# Antibody substitutions against an Enterococcus MazG-like protein

Target, a MazG-like family protein from Enterococcus: MDELITKVEQWAKDKGLNQADPKEQFLKVAEEFGEIASAMARSNDELFKDSVGDVIVTLIILSMQKGTNVQECLEMAYN

Starting antibody Fv, numbered sequentially along each chain: VH: EVQLEQSGAELMKPGASVKISCKATGYTGTHLDMEWIKQRPGHSLEWIGEILTLFDKEYYNEKVKGKVTFTADASSNTAYMQLSSLTSEDSAVYYCARDTVDDNYWGQGTTLTVSS VL: DIELTQSPATLSVTPGDSVSLSCRASQSIEDSLHWYQQKSHESPRLLIKYASELQSGIPSRFSGSGSGTDFTLSINSVETEDFGVYFCQQGFSLPRTFGGGTKLDIK

Backbone model:
């Protein structure tokens, strides 16, 4: 799990995504949540898994844009 | 294994437009991310830009702003680069490339010749 | 834009020689420097990523070092298959940029 998060973060840096506008990134998070709802409405297991993964990737990048990381955010919530 | 297959060589006249395709085979992802690179004969590589379909983002080198447009069709795993208002300066080999932390794949290149 | 200056422009060597190729960035790019090899009429081939990470399938005679602004690609005991042009590329900021290349020729 930590290895995948690290790869997504490095990929985001390599593509310049970590420097993009957090407001635009948040709109994308909302879009991907809508896809989860659509997948559930259609009982589409593949779209569900893809959409959940997309939300997670998008949140990882949003966290970077806000000067933190998703692991720190999750640790705060759990504790 | 992922392979990038580009459309064939193009011979064009000045002022025309051309669209170069890049199909990813062996790719199972639902989003297509692609970079495009230009190389004129005897010159270095020049980064044109990238398309990131998950985020509906395209980044263009400022030097090609207004000349180049990226599109993609995720259902066919194909990315496209359109060049407009062609001049002799556009004569080059154009590469698509997919670069991730684990992998680096380049297409075979598409030669564009713009001749009057 | 971040400029990458490669030197020398051309390097003529005999197989068996060891060589070092230089890439210098106009500002710090941390370790975001990647090395490519391009042979005549071929697509570029990634050798080294993040200054020093040797890519899968690349012979161990290749190595990379450096950080910040000064980077080196080293080839220990050049083989005939190594002749071609070598490019550095920075991945630190947009637009991505490449160096002018170093041509490795047989002497």
């Amino acid at each position: 799990m930590d290895e995948l998060i690290t790869k997504v973060e490095q990929w985001a840096k390599d593509k310049g995504l970590n420097q993009a506008d957090p407001k635009e990134q948040f709109l994308k998070v909302a879009e991907e949540f809508g896809e989860i709802a659509s997948a559930m409405a259609r009982s589409n297991d593949e779209l569900f898994k893809d959409s959940v993964g997309d939300v997670i990737v998008t949140l990882i990048i949003l966290s970077m844009q806000k000067g933190t990381n998703v692991q720190e955010c999750l640790e705060m919530a759990y504790n | 294994e992922v392979q990038l297959e580009q459309s064939g060589a193009e011979l064009m006249k000045p002022g025309a437009s051309v669209k170069i395709s890049c199909k990813a085979t062996g790719y199972t992802g639902t989003h297509l991310d692609m970079e495009w690179i230009k190389q004129r004969p005897g010159h270095s590589l020049e980064w044109i830009g990238e398309i990131l379909t998950l985020f509906d983002k395209e980044y263009y080198n400022e030097k090609v702003k207004g000349k180049v447009t990226f599109t993609a069709d995720a259902s066919s795993n194909t990315a496209y680069m359109q060049l407009s208002s062609l001049t002799s300066e556009d004569s080059a080999v154009y590469y698509c490339a997919r670069d991730t932390v684990d992998d680096n794949y380049w297409g075979q290149g598409t030669t564009l010749t713009v001749s009057s | 834009d971040i400029e990458l200056t490669q030197s020398p422009a051309t390097l003529s060597v005999t197989p068996g020689d060891s060589v070092s190729l230089s890439c210098r960035a106009s500002q710090s790019i941390e370790d975001s420097l990647h090395w490519y090899q391009q042979k005549s009429h071929e697509s570029p081939r990634l050798l080294i990523k993040y200054a020093s990470e040797l890519q899968s399938g690349i012979p161990s005679r290749f190595s990379g070092s450096g950080s910040g602004t000064d980077f080196t690609l080293s080839i220990n005991s050049v083989e005939t298959e190594d002749f071609g042009v070598y490019f550095c590329q920075q991945g630190f900021s947009l637009p991505r940029t490449f160096g002018g290349g170093t041509k490795l020729d047989i002497k």

All structures and binding outcomes here are computed, not measured.

## Around CDR-H2

What does heavy-chain T30I+L52Y+D56I do to the starting design?

Prediction: It ranks far lower, and no reliable complex emerges. The substitutions remove T30's hydrogen bond to target D50 and D56's salt bridge to target K28, and add bulk beside target K15 and L17. Any of these could be responsible.

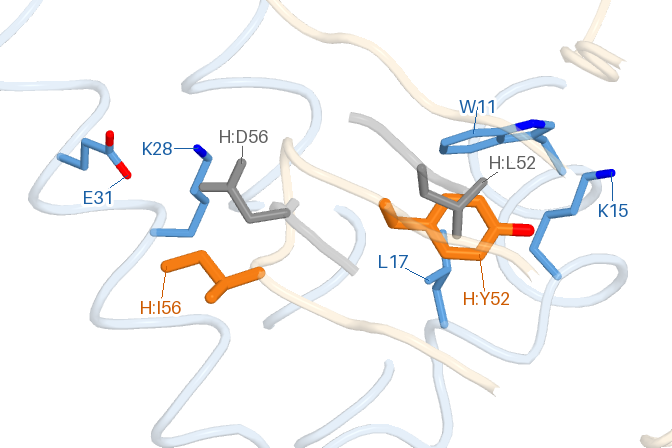
Heavy-chain L52Y+D56I near target K15, L17 and K28, with old side chains gray, new ones orange and target residues blue. Only one of the repeated predictions is pictured each time, with dashes for its possible hydrogen bonds; the discussion ignores those that don't recur across predictions.

How does heavy-chain L54I+D102Y fare?

Prediction: The predicted effect is strongly negative, and the docking is uncertain. L54 originally rests against target D54, with a backbone hydrogen bond to target K28. D102 in CDR-H3 forms a salt bridge with target K7, which tyrosine cannot replace.

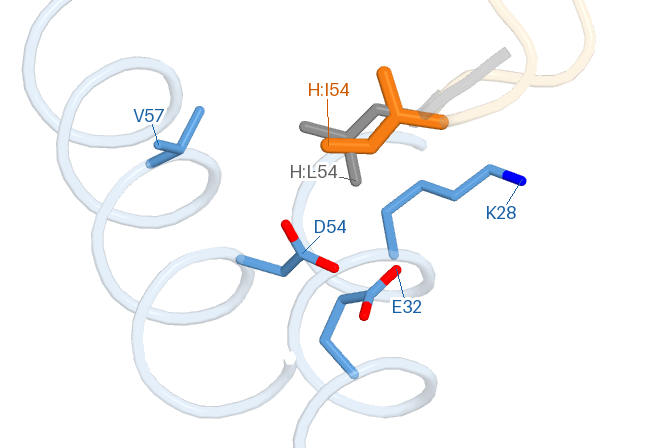
Heavy-chain L54I near target K28, E32, D54 and V57.

What about heavy-chain L54H+F55Y with light-chain Y50P?

Prediction: This mutant ranks far below the start and cannot be placed with confidence. F55 normally lies among target W11, L17, Q25, T58 and I61. Proline lacks both the ring surface light-chain Y50 presents to target Q10 and the hydroxyl that can bond to target D14.

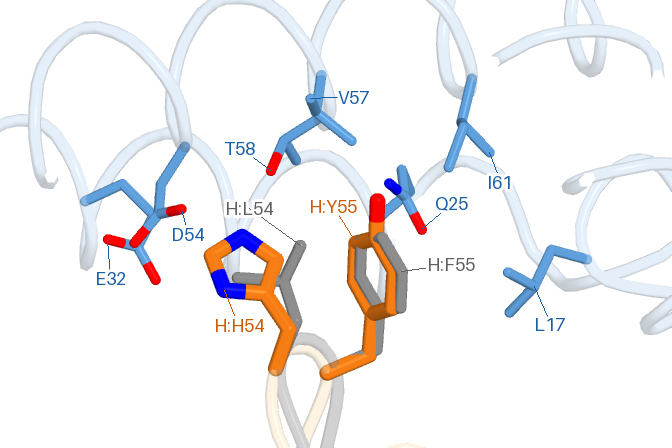
Heavy-chain L54H+F55Y, overlaid on the earlier pose, near target L17, Q25, D54 and I61.

And heavy-chain L52V+L54V+F55Y?

Prediction: Predicted affinity falls steeply, with no dependable binding mode. The shorter valines may not reach the surfaces the leucines cover, and tyrosine's hydroxyl may fit the site of F55 poorly.

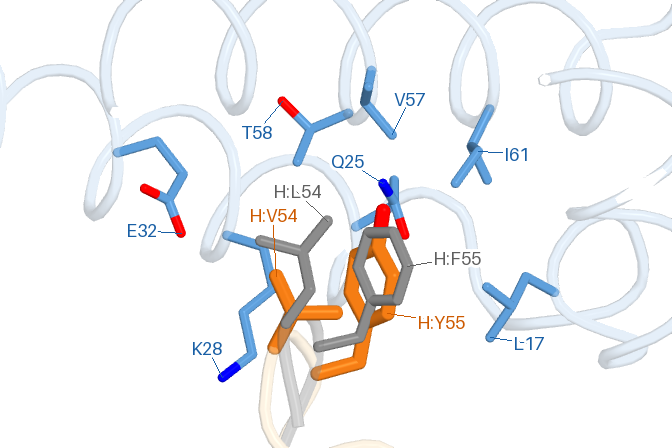
Heavy-chain L54V+F55Y near target L17, Q25, V57 and I61.

## CDR-L3

What happens with light-chain G91V+R96H?

Prediction: It is predicted to bind much more tightly and becomes the best design so far. V91 sits against target D14, which glycine only grazed, and H96 keeps arginine's hydrogen bond to that residue's backbone. Heavy-chain L52 also gains contact with target W11, and L54 with target E32 and T58. Snugger packing, or less positive charge near target K15, may explain the gain, but neither substitution is tested alone.

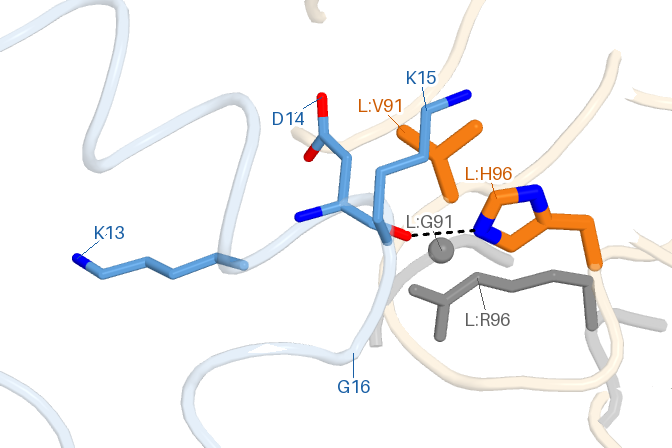
Light-chain G91V+R96H near target K13, D14 and K15.

## CDR-H1, CDR-H2 and neighboring loops

How does heavy-chain F55Q+D56S compare with the best design so far?

Prediction: It ranks about level and is not kept. Q55 loses target W11 and T58, but still touches target L17 and I61 and hydrogen-bonds to target Q25. S56 trades the salt bridge with target K28 for a hydrogen bond and removes a negative charge near target E31. Gains and losses may cancel.

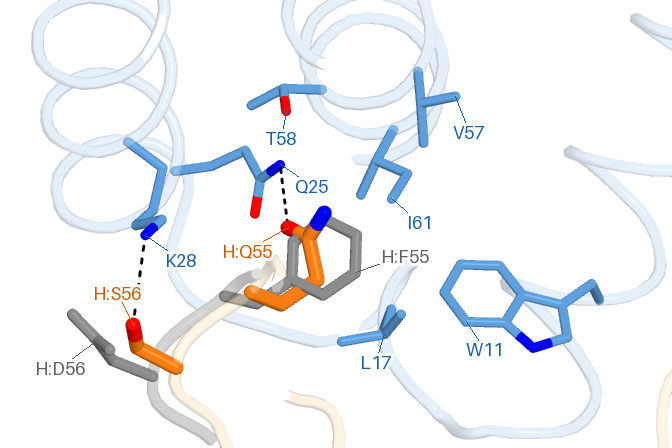
Heavy-chain F55Q+D56S near target L17, Q25, K28 and I61.

What comes of heavy-chain T30V+D102E?

Prediction: The predicted effect is negative. Valine lacks threonine's hydroxyl and loses the hydrogen bond to target D50, while heavy-chain H31 loses its bond to target D54. E102 retains the salt bridge to target K7 but packs less against it. The lost hydrogen bonds are a plausible cause.

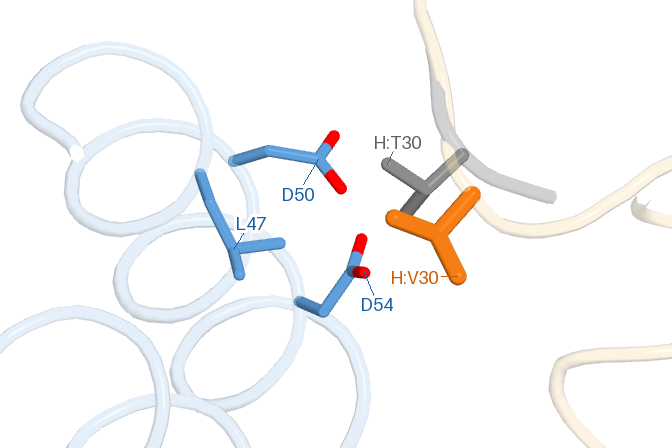
Heavy-chain T30V near target L47, D50 and D54.

Where does heavy-chain T30V+H31Y+D33P land?

Prediction: It ranks far lower, without a trustworthy structure. The replaced T30 and H31 hydrogen-bond to the acidic patch of target E32, D50 and D54, and D33 touches target W11. Proline may also distort the loop.

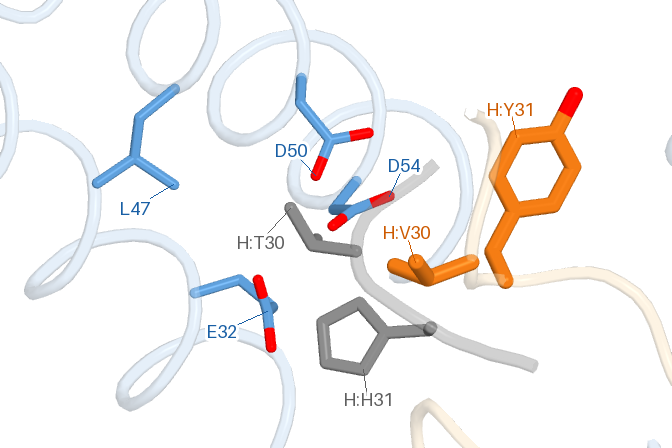
Heavy-chain T30V+H31Y, overlaid on the earlier pose, near target E32, D50 and D54.

What about heavy-chain F55L+Y59N with light-chain L94F?

Prediction: The mutant is predicted to bind much more weakly. L55 keeps target W11, L17 and I61 but loses target Q25 and T58. N59 is marginal to the interface, as tyrosine was, and light-chain F94 now presses on target K15. These modest changes do not explain so large a drop.

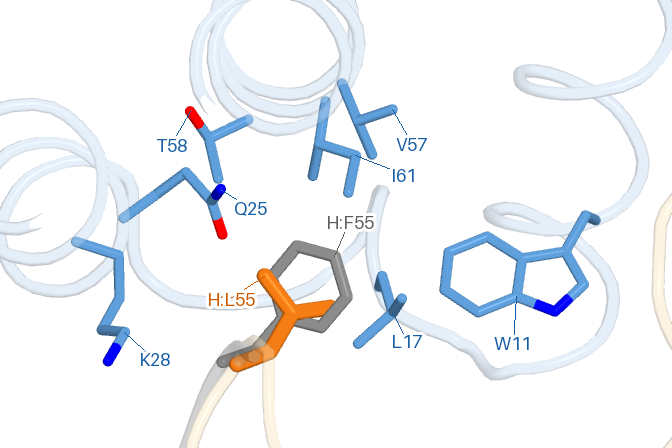
Heavy-chain F55L near target W11, L17 and I61.

How does heavy-chain E50W+L54Y+D102Q do?

Prediction: Predicted affinity falls sharply. W50 touches target K15, as glutamate did. Y54 adds hydrogen bonds to target T58 and the target D54 backbone, but neighboring D56 loses its salt bridge to target K28, perhaps displaced by the larger ring. Uncharged Q102 lets go of target K7. The lost charge pairs may outweigh the new bonds.

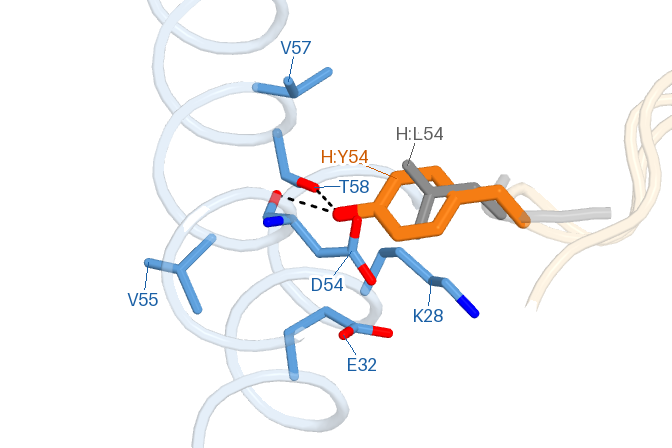
Heavy-chain L54Y near target K28, E32, D54 and T58.

And heavy-chain T30N+L52F+L54Q?

Prediction: This one ranks lower. F52 keeps leucine's partners, but N30 loses the hydrogen bond to target D50, and Q54 only brushes the surface L54 covered. The salt bridge from heavy-chain D102 to target K7 also disappears. New salt bridges to target K15 apparently do not compensate.

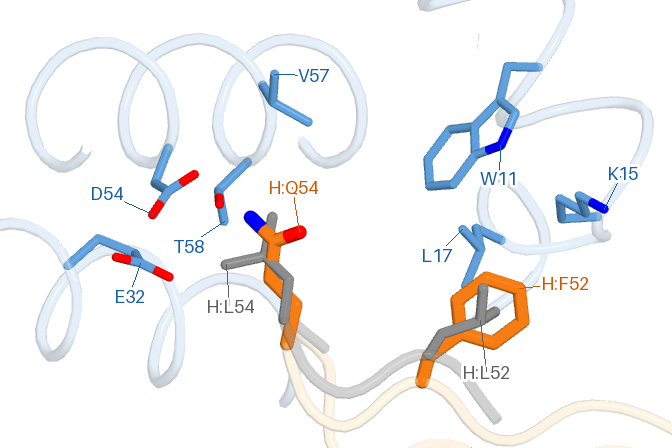
Heavy-chain L52F+L54Q near target W11, K15, D54 and T58.

What does heavy-chain T30K+E50W+F55M change?

Prediction: Predicted affinity holds roughly steady, and the mutant is not adopted. K30 forms salt bridges with target E32 and D54, a natural match for this acidic patch. M55 keeps target L17, T58 and I61 but loses target W11 and Q25. W50 still touches target K15, so tryptophan can be tolerated here, at least in this combination.

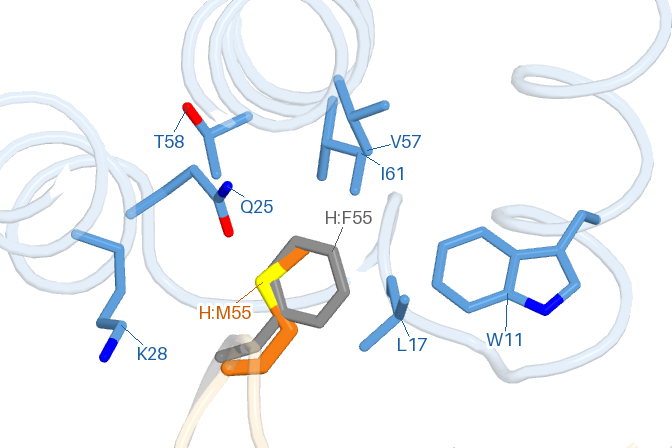
Heavy-chain F55M near target L17, T58 and I61.

## CDR-H2 positions 54 to 59 and their surroundings

What follows from heavy-chain K57L with light-chain L94F?

Prediction: The predicted effect is negative and large. L57 gives up lysine's salt bridge to target E24 and scarcely reaches target L17 and A20. Light-chain F94 adds packing on target K15 and G16, while heavy-chain H31 loses its bond to target D54. Both mutants carrying L94F rank far lower, so either substitution could contribute.

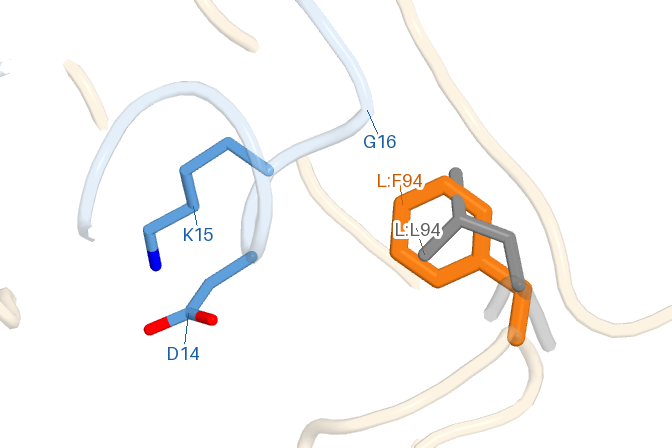
Light-chain L94F near target D14, K15 and G16.

How about heavy-chain D56S+K57F?

Prediction: It ranks far below the best design so far. F57 lies against target L17 and A20 but cannot pair with target E24, and H31 again loses its bond to target D54. S56 hydrogen-bonds to target K28, as in the level-ranking F55Q+D56S, which points toward K57F as the likelier cause.

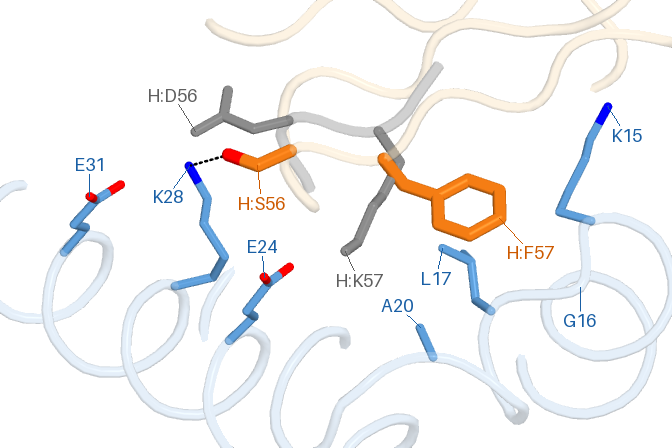
Heavy-chain D56S+K57F near target L17, A20, E24 and K28.

What does heavy-chain T30K+F55E+D56S do?

Prediction: It ranks higher and becomes the best design so far. K30 forms a salt bridge with target D54. E55 touches target L17 and I61 and hydrogen-bonds to target Q25, while S56 bonds to target K28 without a charge that repels target E31. Heavy-chain D33 gains a hydrogen bond to target W11 and a salt bridge to target K15, although L52 and L54 lose some packing. Better charge matching may be the reason, but no substitution earns the credit alone.

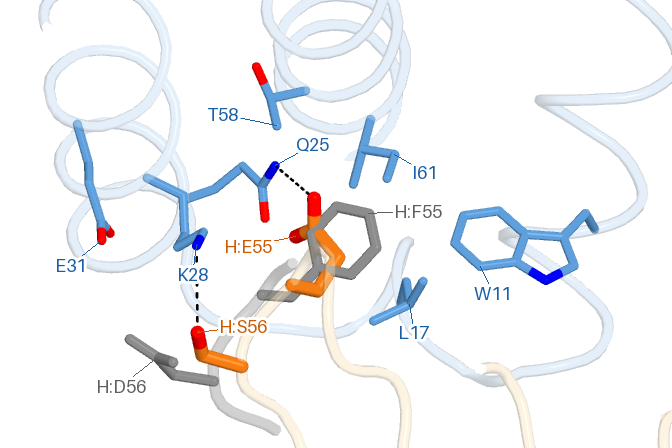
Heavy-chain F55E+D56S near target L17, Q25, K28 and E31.

How does heavy-chain L54D+Y59E with light-chain L94I fare?

Prediction: Predicted affinity falls a long way, and the pose becomes unreliable. Aspartate replaces a leucine lying on target D54 and V57, where a negative charge would probably be repelled. Heavy-chain Y59's packing on target L17 and light-chain L94's on target K15 and G16 are also at stake.

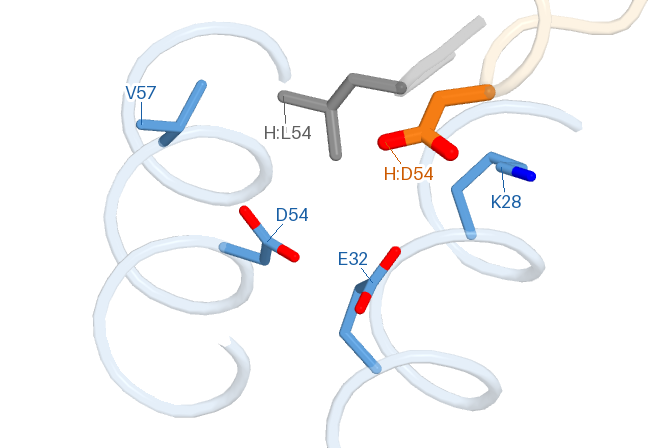
Heavy-chain L54D near target E32, D54 and V57.

## What the target wants from a binder

The best design overall combines heavy-chain T30K+F55E+D56S with light-chain G91V+R96H. It ranks far above the start and has a confidently modelled interface.

Final sequences: VH: EVQLEQSGAELMKPGASVKISCKATGYTGKHLDMEWIKQRPGHSLEWIGEILTLESKEYYNEKVKGKVTFTADASSNTAYMQLSSLTSEDSAVYYCARDTVDDNYWGQGTTLTVSS VL: DIELTQSPATLSVTPGDSVSLSCRASQSIEDSLHWYQQKSHESPRLLIKYASELQSGIPSRFSGSGSGTDFTLSINSVETEDFGVYFCQQVFSLPHTFGGGTKLDIK

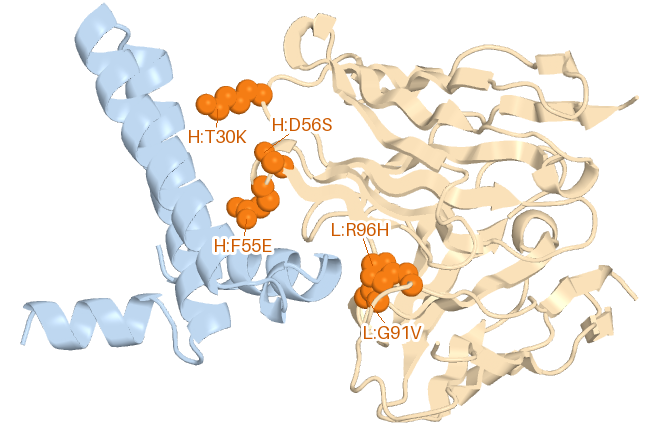
The final complex, with the target pale blue, the antibody pale orange and changed side chains as orange spheres.

The predictions favor charges that complement each patch, though every mutant combines substitutions, so individual preferences are inferences. On the heavy chain, K30 and H31 suit target D50 and D54, K57 pairs with target E24, D33 and E35 with target K15, and D102 with target K7.

Leucines at heavy-chain 52 and 54 supply packing, as does V101 against target W11. Position 55 need not be aromatic: glutamine and glutamate both reach target L17 and I61 while bonding to target Q25. Serine suffices at 56. On the light chain, the predictions favor V91 with H96, alongside Y50, around target D14.

They argue against trading the charges at heavy-chain 57 and 102 for uncharged side chains, or placing a nonpolar residue at 30. Heavy-chain L52 and L54 and light-chain L94 are best left alone, since every mutant that changes any of them ranks lower.